# A helical minibinder on the Trp88 face of a bacterial globin

Trp88 is the landmark of this site: a broad, flat aromatic residue on the surface of the target, a globin from *Spirosoma sordidisoli*. Next to it lie Met86 and Gly87. Across the site, Arg48, Pro49 and His50 form a polar corner, and between the two run helical stretches that present Leu52 and Leu53, then Lys12, Leu16, Arg19 and Asp23.

Target sequence: MISLKLTPNEFKALILFVRGVVDIQSRLPIMDQHLSGLVLEQYLGKWRPHQLLAWGQRTAGKEFKLNLPLPVAKALWQEMQYSMLMGWQQLLLGKLDQALINYRNPLLESATYAAAVLDS

The binder is a 72-residue helical minibinder. Its helix 2 lies along the leucines, its helix 4 reaches Trp88, and its N-terminal end meets the Arg48 corner.

Starting binder sequence: DELDKKLSKEQHVQAFYILNSYQPVRMNEAEAQAFIKETAEKYDVSEEIAARAFKEKQDEFRSFMAEMMGQQ

Folding the sequences together gives this model.
């Protein structure tokens, strides 16, 4: 999981960006579609009603946690490299870039745990 | 999701429109009315309830776009 701290406007900018990518790409034959766009399309289908409503009621200017699966975070980052970004989308990219740079694989952390268990 | 089960039918319509009324393609009046009717049938609410939710989210989207464009 990639963890981001977003304001409500940054979250809306995320939805707008992802909708835009999916809408444009969905007009192409499947063989011409990018894998990153398909990952983002699947991600849109996973949004829960209570999450969407909660973001709409959160205090403007305050940051709230959003967790993205790693494939979604990477797909979003990749699509943002080739797009003209508006306003809060640039702030979103900066946060996303930092989170991806700092990512540590949970399986490598679990390897330390597994090694400790085997020493027993 | 247990939290989703606590939501009213109108709240489910509002969430649906957050995802689906922010689309970049503008709807004409006839397209919007067809979308409202379709949503009302899908969520088992009156067309008045669906229309209210649609208008609310469209107004939010327009305000958001105006503010975001002002940051360019």
């Amino acid at each position: 999981m990639i963890s981001l701290k977003l304001t409500p406007n940054e979250f809306k900018a995320l939805i707008l960006f992802v909708r835009g990518v999916v809408d444009i790409q969905s007009r192409l034959p499947i063989m011409d579609q990018h894998l990153s766009g398909l990952v983002l399309e699947q991600y849109l289908g996973k949004w829960r009603p209570h999450q969407l409503l909660a973001w709409g009621q959160r205090t403007a200017g305050k940051e709230f946690k959003l967790n993205l699966p790693l494939p979604v975070a990477k797909a979003l980052w990749q699509e943002m490299q080739y797009s003209m970004l508006m306003g809060w989308q640039q702030l979103l990219l900066g946060k996303l870039d930092q989170a991806l740079i700092n990512y540590r694989n949970p399986l490598l952390e679990s390897a330390t745990y597994a090694a400790a268990v085997l020493d027993s | 999701d247990e939290l989703d089960k606590k939501l009213s039918k109108e709240q489910h319509v509002q969430a649906f429109y957050i995802l689906n009324s922010y689309q970049p393609v503008r709807m004409n009046e006839a397209e919007a009315q067809a979308f409202i009717k379709e949503t009302a049938e899908k969520y088992d609410v009156s067309e008045e309830i669906a229309a209210r939710a649609f208008k609310e989210k469209q107004d939010e989207f327009r305000s958001f776009m105006a503010e975001m464009m002002g940051q360019q």

Every structure and every effect on binding described here is computed, not measured, and may be mistaken. Each variant is compared with the best design so far, and its swaps are kept only if it replaces that design.

## The Arg48 corner and the binder's C-terminal end

The first variant combines Asp4→Glu, Glu67→Asp and Gln72→Ile. In the starting design, Asp4 forms a salt bridge with the target's Arg48 and hydrogen bonds with His50, including one from its side chain to the His50 backbone. Glu67 lies against Trp88, and Gln72 against Met86. The variant underperforms in silico, so the start stands. Glu4 keeps the salt bridge but loses the bond to the His50 backbone, while Asp67 and Ile72 hold no lasting contact. Glutamate's extra length may suit this corner less well, though the three swaps cannot be separated.

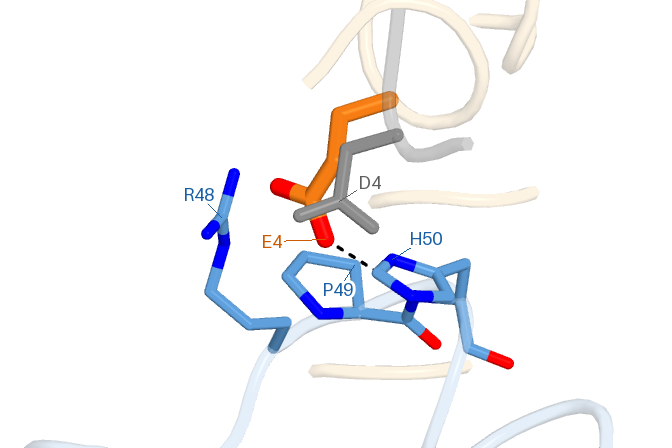
Close-up of Asp4→Glu beside the target's Arg48, Pro49 and His50, with the old side chain gray, the new one orange and the target's residues blue. These views use one predicted model apiece and draw its polar contacts as dashes; a bond that most other predictions lack is treated as absent in the text.

## Helix 2 along Leu52 and Leu53

The next variant carries Ile18→Pro, Tyr22→Arg and Val25→Leu, all in helix 2. Ile18 rests on the target's Leu52 and Leu53; Tyr22 only grazes Leu16, and Val25 only grazes Arg27. Computed binding goes down sharply, and the start is retained. The model finds no dependable placement for the variant, so there are no new contacts to read. Proline tends to disrupt helices, which makes it a plausible culprit, but the other swaps may contribute.

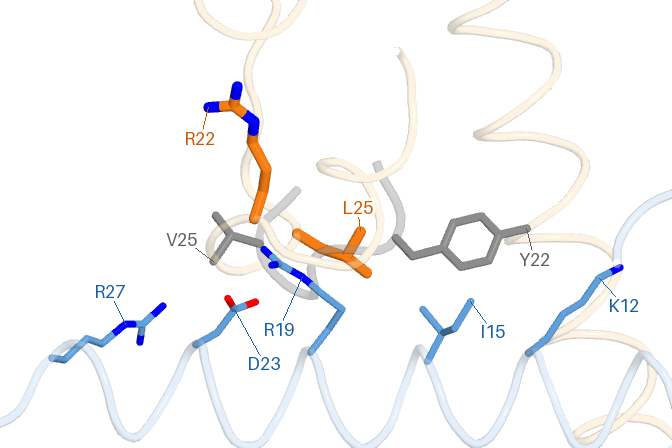
Close-up of Tyr22→Arg and Val25→Leu, laid onto the earlier design's pose, with the target's Lys12, Ile15, Arg19, Asp23 and Arg27.

Ala15→Ser, Ile18→Thr and Gln71→Leu come together next. Ala15 touches the target's Pro49, Leu52 and Leu53, Ile18 covers the same two leucines, and Gln71 leans on Trp88. The predicted effect is strongly negative, and the best design so far does not change. Again the predicted complex is too uncertain to interpret. Two added hydroxyl groups beside apolar leucines are a likely burden, although Gln71→Leu cannot be cleared.

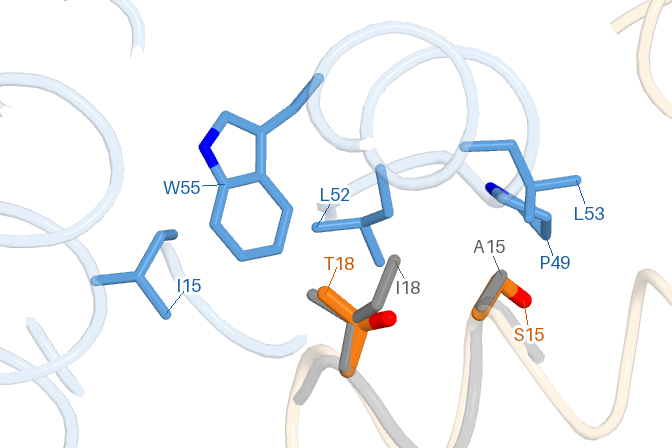
Close-up of Ala15→Ser and Ile18→Thr with the target's Ile15, Pro49, Leu52, Leu53 and Trp55.

Another variant joins Asp1→Gly, Leu19→Tyr and Glu67→Phe. Asp1 lies loosely near Arg48 and His50. Leu19 packs against the target's Leu44, Trp47 and Leu52, while its backbone hydrogen-bonds to Arg19 of the target. Glu67 sits against Trp88. This variant is expected to hurt binding badly, and it is set aside. With no reliable pose, the contacts offer no explanation, and none of the three swaps can be singled out.

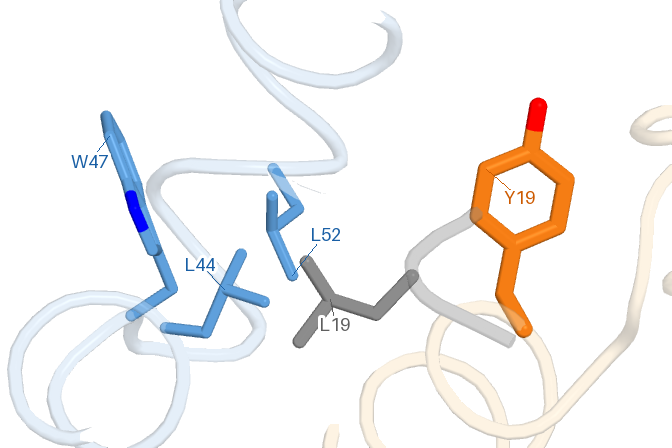
Close-up of Leu19→Tyr, laid onto the earlier design's pose, with the target's Leu44, Trp47 and Leu52.

Ala15→Leu is then tried with Glu67→Ile and Gln72→Asp. The original residues touch, in turn, the Pro49–Leu52–Leu53 patch, Trp88 and Met86. Predicted binding is greatly reduced, leaving the start in place. Here too, the modelled complex does not settle. Leucine is much bulkier than alanine and may crowd a closely packed spot, but the swaps at the other end of the binder leave that unproven.

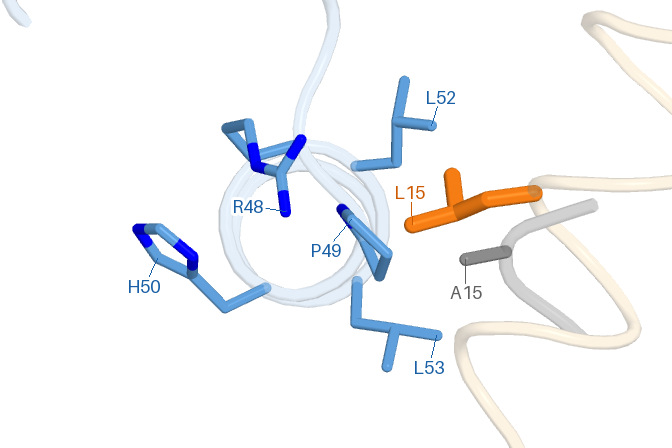
Close-up of Ala15→Leu, laid onto the earlier design's pose, with the target's Arg48, Pro49, His50, Leu52 and Leu53.

## Helix 4 against Trp88

Attention moves to helix 4 with Phe64→Leu and Met68→Leu, accompanied by Pro24→Arg in helix 2. Phe64 spans the target's Asn9, Lys12, Ala13 and Trp88; Met68 covers Met86, Gly87 and Trp88; Pro24 touches Asp23. In silico the variant underperforms the start, which remains the reference. Leu64 now reaches only Lys12 and Leu16, Leu68 gives up Met86, and Arg24 makes no stable contact. Binder Leu19 also loses Leu52. The smaller, non-aromatic Leu64 probably covers Trp88 less well, though the effect belongs to the whole set.

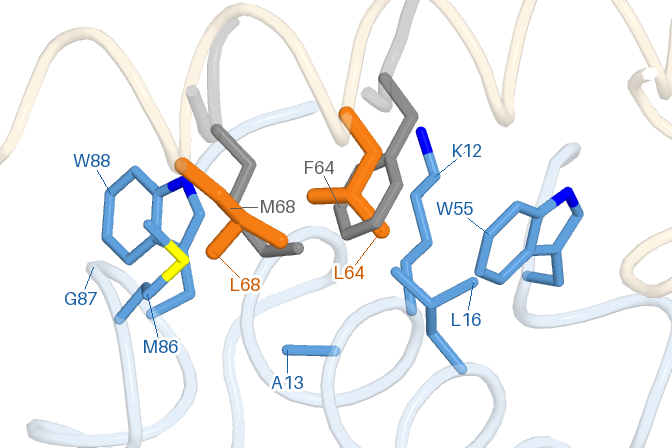
Close-up of Phe64→Leu and Met68→Leu with the target's Lys12, Ala13, Leu16, Trp55, Met86, Gly87 and Trp88.

## The Arg19–Asp23 face

Gln23→Ser is made alone. Gln23, in helix 2, has only marginal contact with the target's Arg19 and Asp23. Computed binding goes up, and Ser23 is carried forward in the new best design so far. The serine packs against Arg19 and hydrogen-bonds with Asp23. Nearby, binder Tyr22 gains Lys12 and Ile15, and Val25 gains Asp23. A short polar side chain seems to fit this charged surface more closely than the longer glutamine.

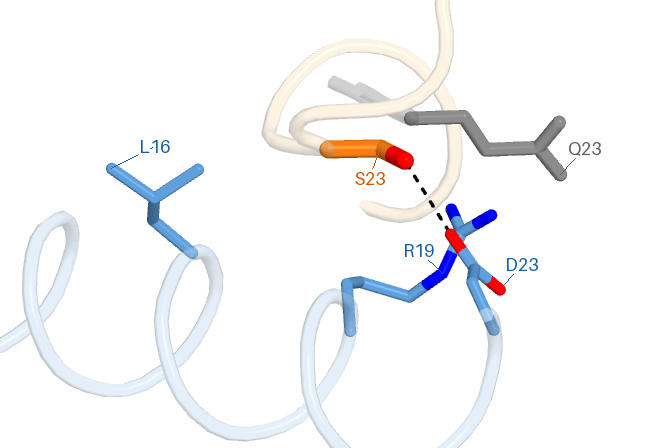
Close-up of Gln23→Ser with the target's Leu16, Arg19 and Asp23.

On that background come Leu3→Glu, Leu19→Tyr and Pro24→Ile. Leu3 packs on His50, Leu19 has its backbone hydrogen bond to the target's Arg19, and Pro24 touches Gly20. The variant outperforms its parent in silico, so all three swaps are kept. Glu3 still packs on His50. Tyr19 retains the backbone bond and adds contacts with Arg19, Leu44 and Leu52, while Ile24 has no firm contact. Tyr22 shifts from Lys12 and Ile15 to Arg19, Gly20 and Asp23, and Ser23 no longer packs on Arg19. Tyrosine's larger aromatic surface is a reasonable source of the gain, but Glu3 and Ile24 arrive with it.

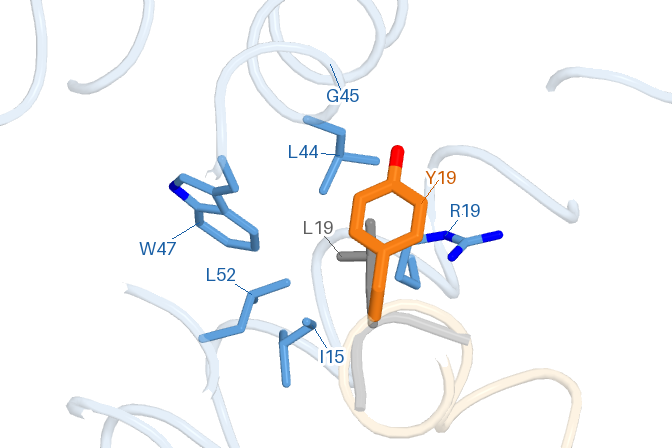
Close-up of Leu19→Tyr with the target's Ile15, Arg19, Leu44, Gly45, Trp47 and Leu52.

## Ala15 and Asp4 revisited

Ala15→Gly, a single swap, removes one methyl group from the contact with Pro49, Leu52 and Leu53. Predicted binding is essentially unchanged, and Ala15 stays. Gly15 only brushes the two leucines and loses Pro49. The methyl group probably contributes little by itself.

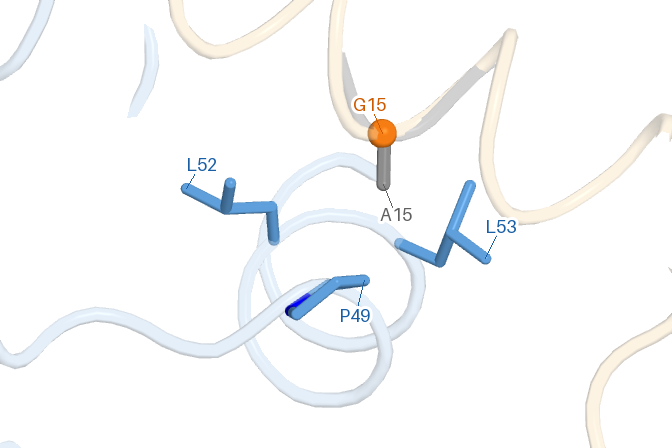
Close-up of Ala15→Gly with the target's Pro49, Leu52 and Leu53.

Asp4→Phe tests the polar corner in isolation. Asp4 holds its salt bridge with Arg48 and its hydrogen bonds with His50. The predicted effect is negative, so the aspartate is retained. Phe4 packs on His50 but has no interaction with Arg48. The salt bridge from Asp1 to Arg48 and Glu3's contact with His50 also vanish, while Tyr19 gains a side-chain hydrogen bond to the Leu44 backbone. The simplest reading is that phenylalanine cannot replace the negative charge facing Arg48.

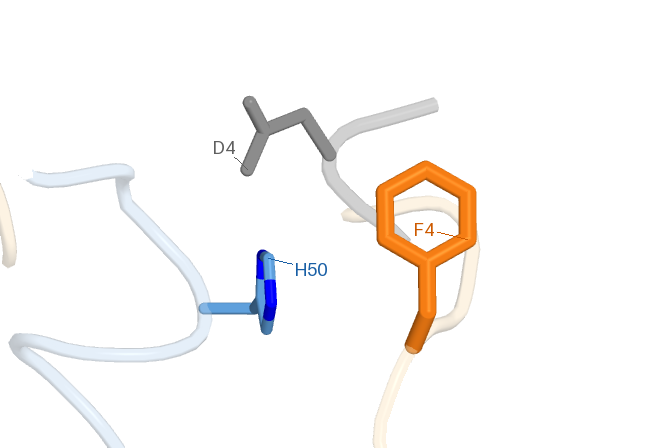
Close-up of Asp4→Phe, with the old binder laid onto the new pose, beside the target's His50.

## Position 19 and its neighbours

Tyr19→Leu is combined with Gln11→Glu and His12→Phe. Tyr19 touches the target's Arg19, Leu44 and Leu52; Gln11 lies on Leu53, and His12 on Pro49. The variant is expected to hurt binding and is not adopted. Glu11 and Phe12 keep their partners, whereas Leu19 retains only Leu52 and loses the backbone bond. The smaller side chain may explain part of the drop, with the other two swaps still in play.

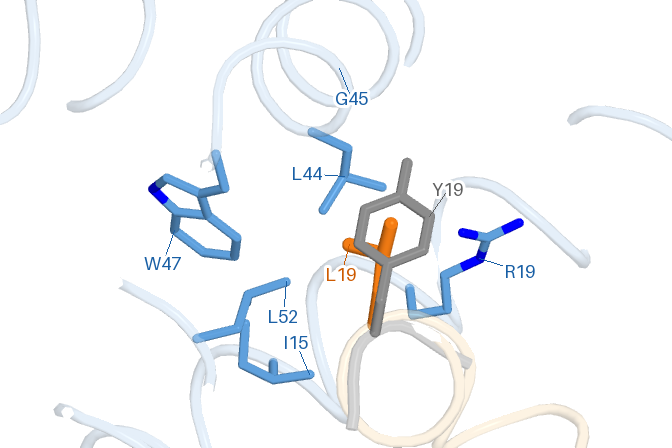
Close-up of Tyr19→Leu with the target's Ile15, Arg19, Leu44, Gly45, Trp47 and Leu52.

Ser21→Met changes a helix 2 residue that scarcely meets Ile15 and Leu16. Predicted binding is reduced, and Ser21 remains. Met21 does pack on Lys12 and Leu16, while Tyr19 gains Trp47 and Tyr22 gains Leu16. Yet Phe61 loses both Lys12 and Leu16, and Phe64 loses Leu16. The larger methionine apparently takes space that the phenylalanines of helix 4 were using.

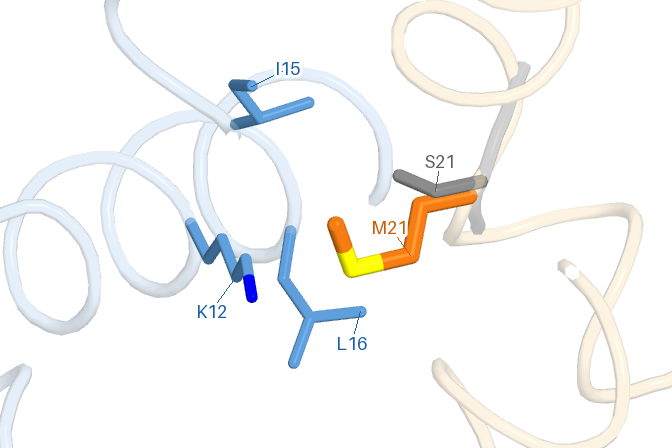
Close-up of Ser21→Met with the target's Lys12, Ile15 and Leu16.

Next, Tyr19→Trp joins Ala15→Arg and Glu60→Asp. Tyr19 and Ala15 make the contacts already described, and Glu60, in helix 4, forms a salt bridge with Lys12. The variant underperforms by a wide margin in silico and is dropped. Surprisingly, Trp19 touches more of the target, adding Ile15, Gly45 and Trp47. Arg15 keeps its neighbours, and Asp60 its salt bridge. The losses are Leu7's contact with Leu53 and Met68's with Gln89, too little to account for such a fall.

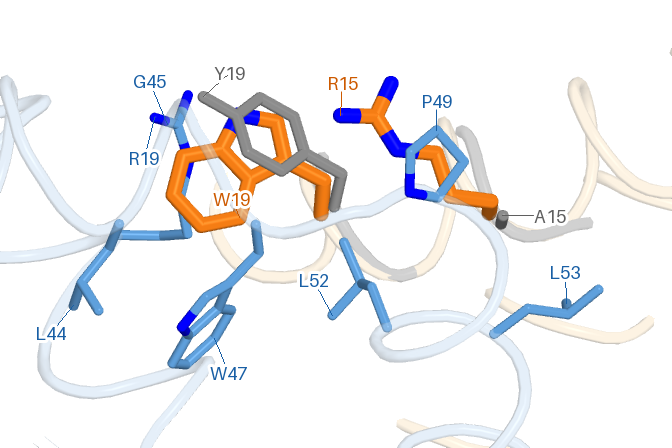
Close-up of Tyr19→Trp and Ala15→Arg with the target's Arg19, Leu44, Gly45, Trp47, Pro49, Leu52 and Leu53.

Tyr19→Lys isolates the position. The tyrosine contacts Arg19, Leu44 and Leu52, and its backbone bonds to Arg19. Computed binding goes down, so Tyr19 is kept. Lys19 hydrogen-bonds through its side chain to the Leu44 backbone and still packs on both leucines, but both interactions with Arg19 disappear. Like charges on lysine and arginine probably disfavor that contact.

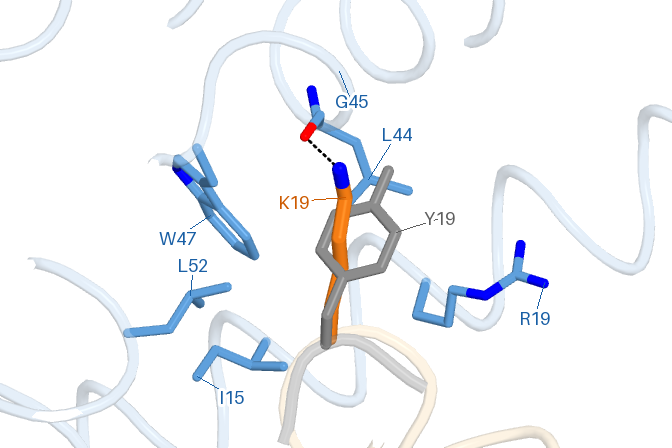
Close-up of Tyr19→Lys with the target's Ile15, Arg19, Leu44, Gly45, Trp47 and Leu52.

## The leucine ridge and the charged rim

Ile18→Ala shortens the side chain resting on the target's Leu52 and Leu53. Predicted binding is reduced severely by this one swap, and Ile18 stays. Ala18 loses both leucines and only skims Ile15. It is most likely too small to fill the space isoleucine occupies.

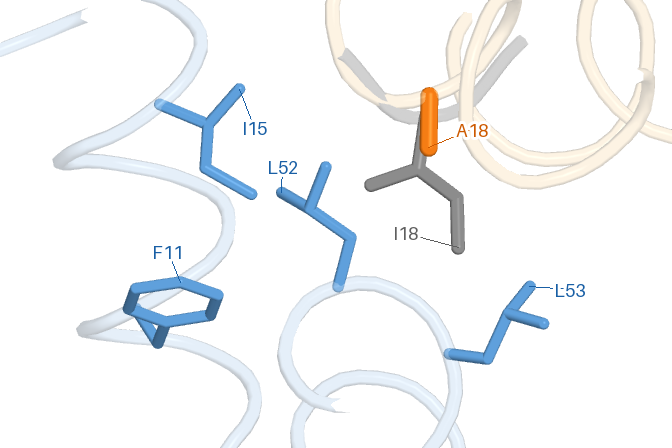
Close-up of Ile18→Ala with the target's Phe11, Ile15, Leu52 and Leu53.

Asp1→Gln, His12→Phe and Glu60→Asp follow as a set. Asp1 forms a salt bridge with Arg48, His12 packs on Pro49, and Glu60 pairs with Lys12. The predicted effect is negative, and none of the swaps is kept. Gln1 merely skirts Arg48 and His50, while Phe12 and Asp60 preserve their contacts and Ile18 gains Gly56. Losing the charge at position 1 is the clearest deficit, although the set does not prove it decisive.

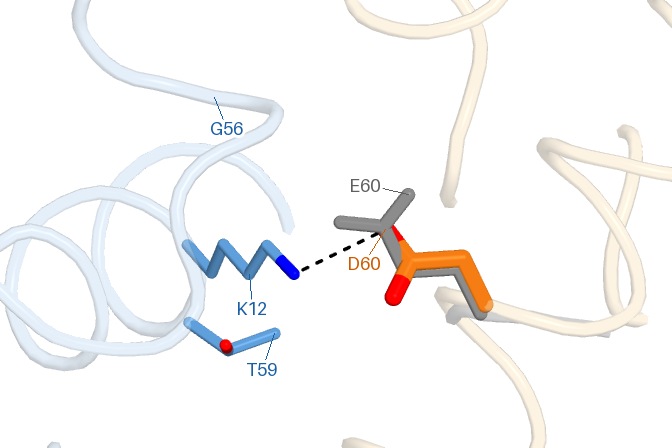
Close-up of Glu60→Asp with the target's Lys12, Gly56 and Thr59.

Tyr19→His gives another single test of position 19, where tyrosine contacts Arg19, Leu44 and Leu52. The histidine variant is predicted to bind less well, so tyrosine stays. His19 behaves much as lysine did: its side chain hydrogen-bonds to the Leu44 backbone and it packs on both leucines, but it loses Arg19. Its smaller ring may not extend far enough to keep that contact.

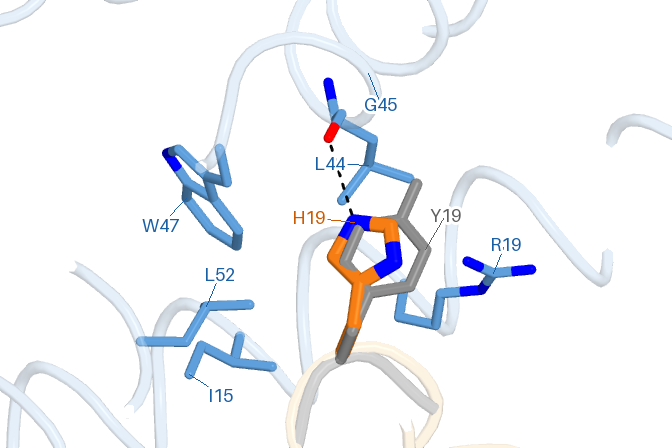
Close-up of Tyr19→His with the target's Ile15, Arg19, Leu44, Gly45, Trp47 and Leu52.

Ala15→Lys, Ile18→Leu and Glu60→Asp are made together. They alter two residues on the Leu52–Leu53 ridge and the salt bridge to Lys12. Computed binding drops steeply, and the best design so far is unchanged. The model gives no trustworthy pose. A long, charged lysine may sit poorly in an apolar patch, but Ile18→Leu could matter as much.

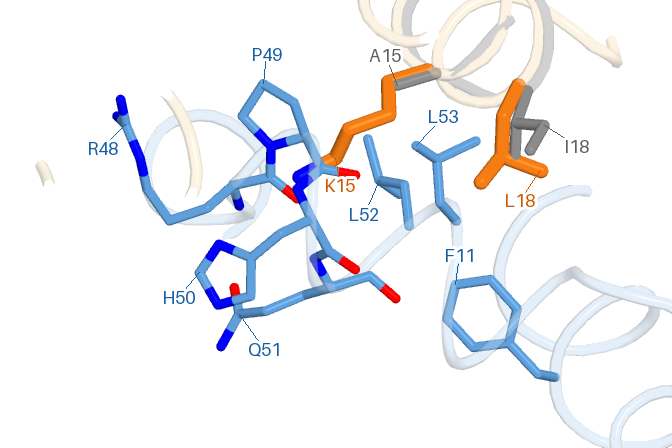
Close-up of Ile18→Leu and Ala15→Lys, laid onto the earlier design's pose, with the target's Phe11, Arg48, Pro49, His50, Gln51, Leu52 and Leu53.

## What this site wants from a binder

The overall best design carries Leu3→Glu, Leu19→Tyr, Gln23→Ser and Pro24→Ile, and is predicted to bind far better than the start.

Final binder sequence: DEEDKKLSKEQHVQAFYIYNSYSIVRMNEAEAQAFIKETAEKYDVSEEIAARAFKEKQDEFRSFMAEMMGQQ

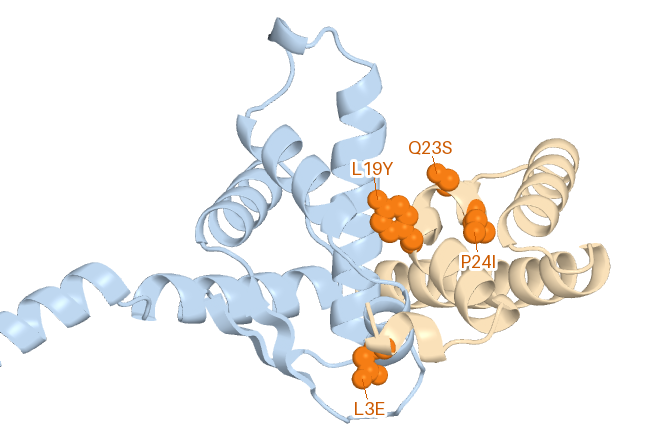
The whole final complex, with the target pale blue, the binder pale orange and the side chains that differ from the start shown as orange spheres.

The predictions favor a negative charge facing Arg48. Aspartate at position 4 does this best among the residues tried: phenylalanine alone costs binding, and glutamate does so in company. Asp1 appears to help, but its replacements were never tested alone.

On the leucine ridge, position 18 needs an apolar side chain with isoleucine's bulk. Alanine is clearly too small, while proline, threonine and leucine fail only within sets. Position 15 tolerates alanine or glycine; serine, leucine, arginine and lysine all appear in sharply weaker combinations, so small is the cautious choice.

Position 19 favors tyrosine, which reaches Arg19 and both Leu44 and Leu52. Lysine and histidine are worse on their own, and the sets with leucine or tryptophan also lose. Tyrosine itself appears in one failed set, so its surroundings matter. At position 23, a short serine beside Asp23 is favored over glutamine, and position 21 should stay small to leave room for helix 4.

Around Trp88, the predictions favor keeping Phe64 and Met68, with the caveat that their leucine replacements were tested together and alongside Pro24→Arg. More contact is not a goal in itself: Met21 and the set containing Trp19 both gain contacts yet lose predicted binding.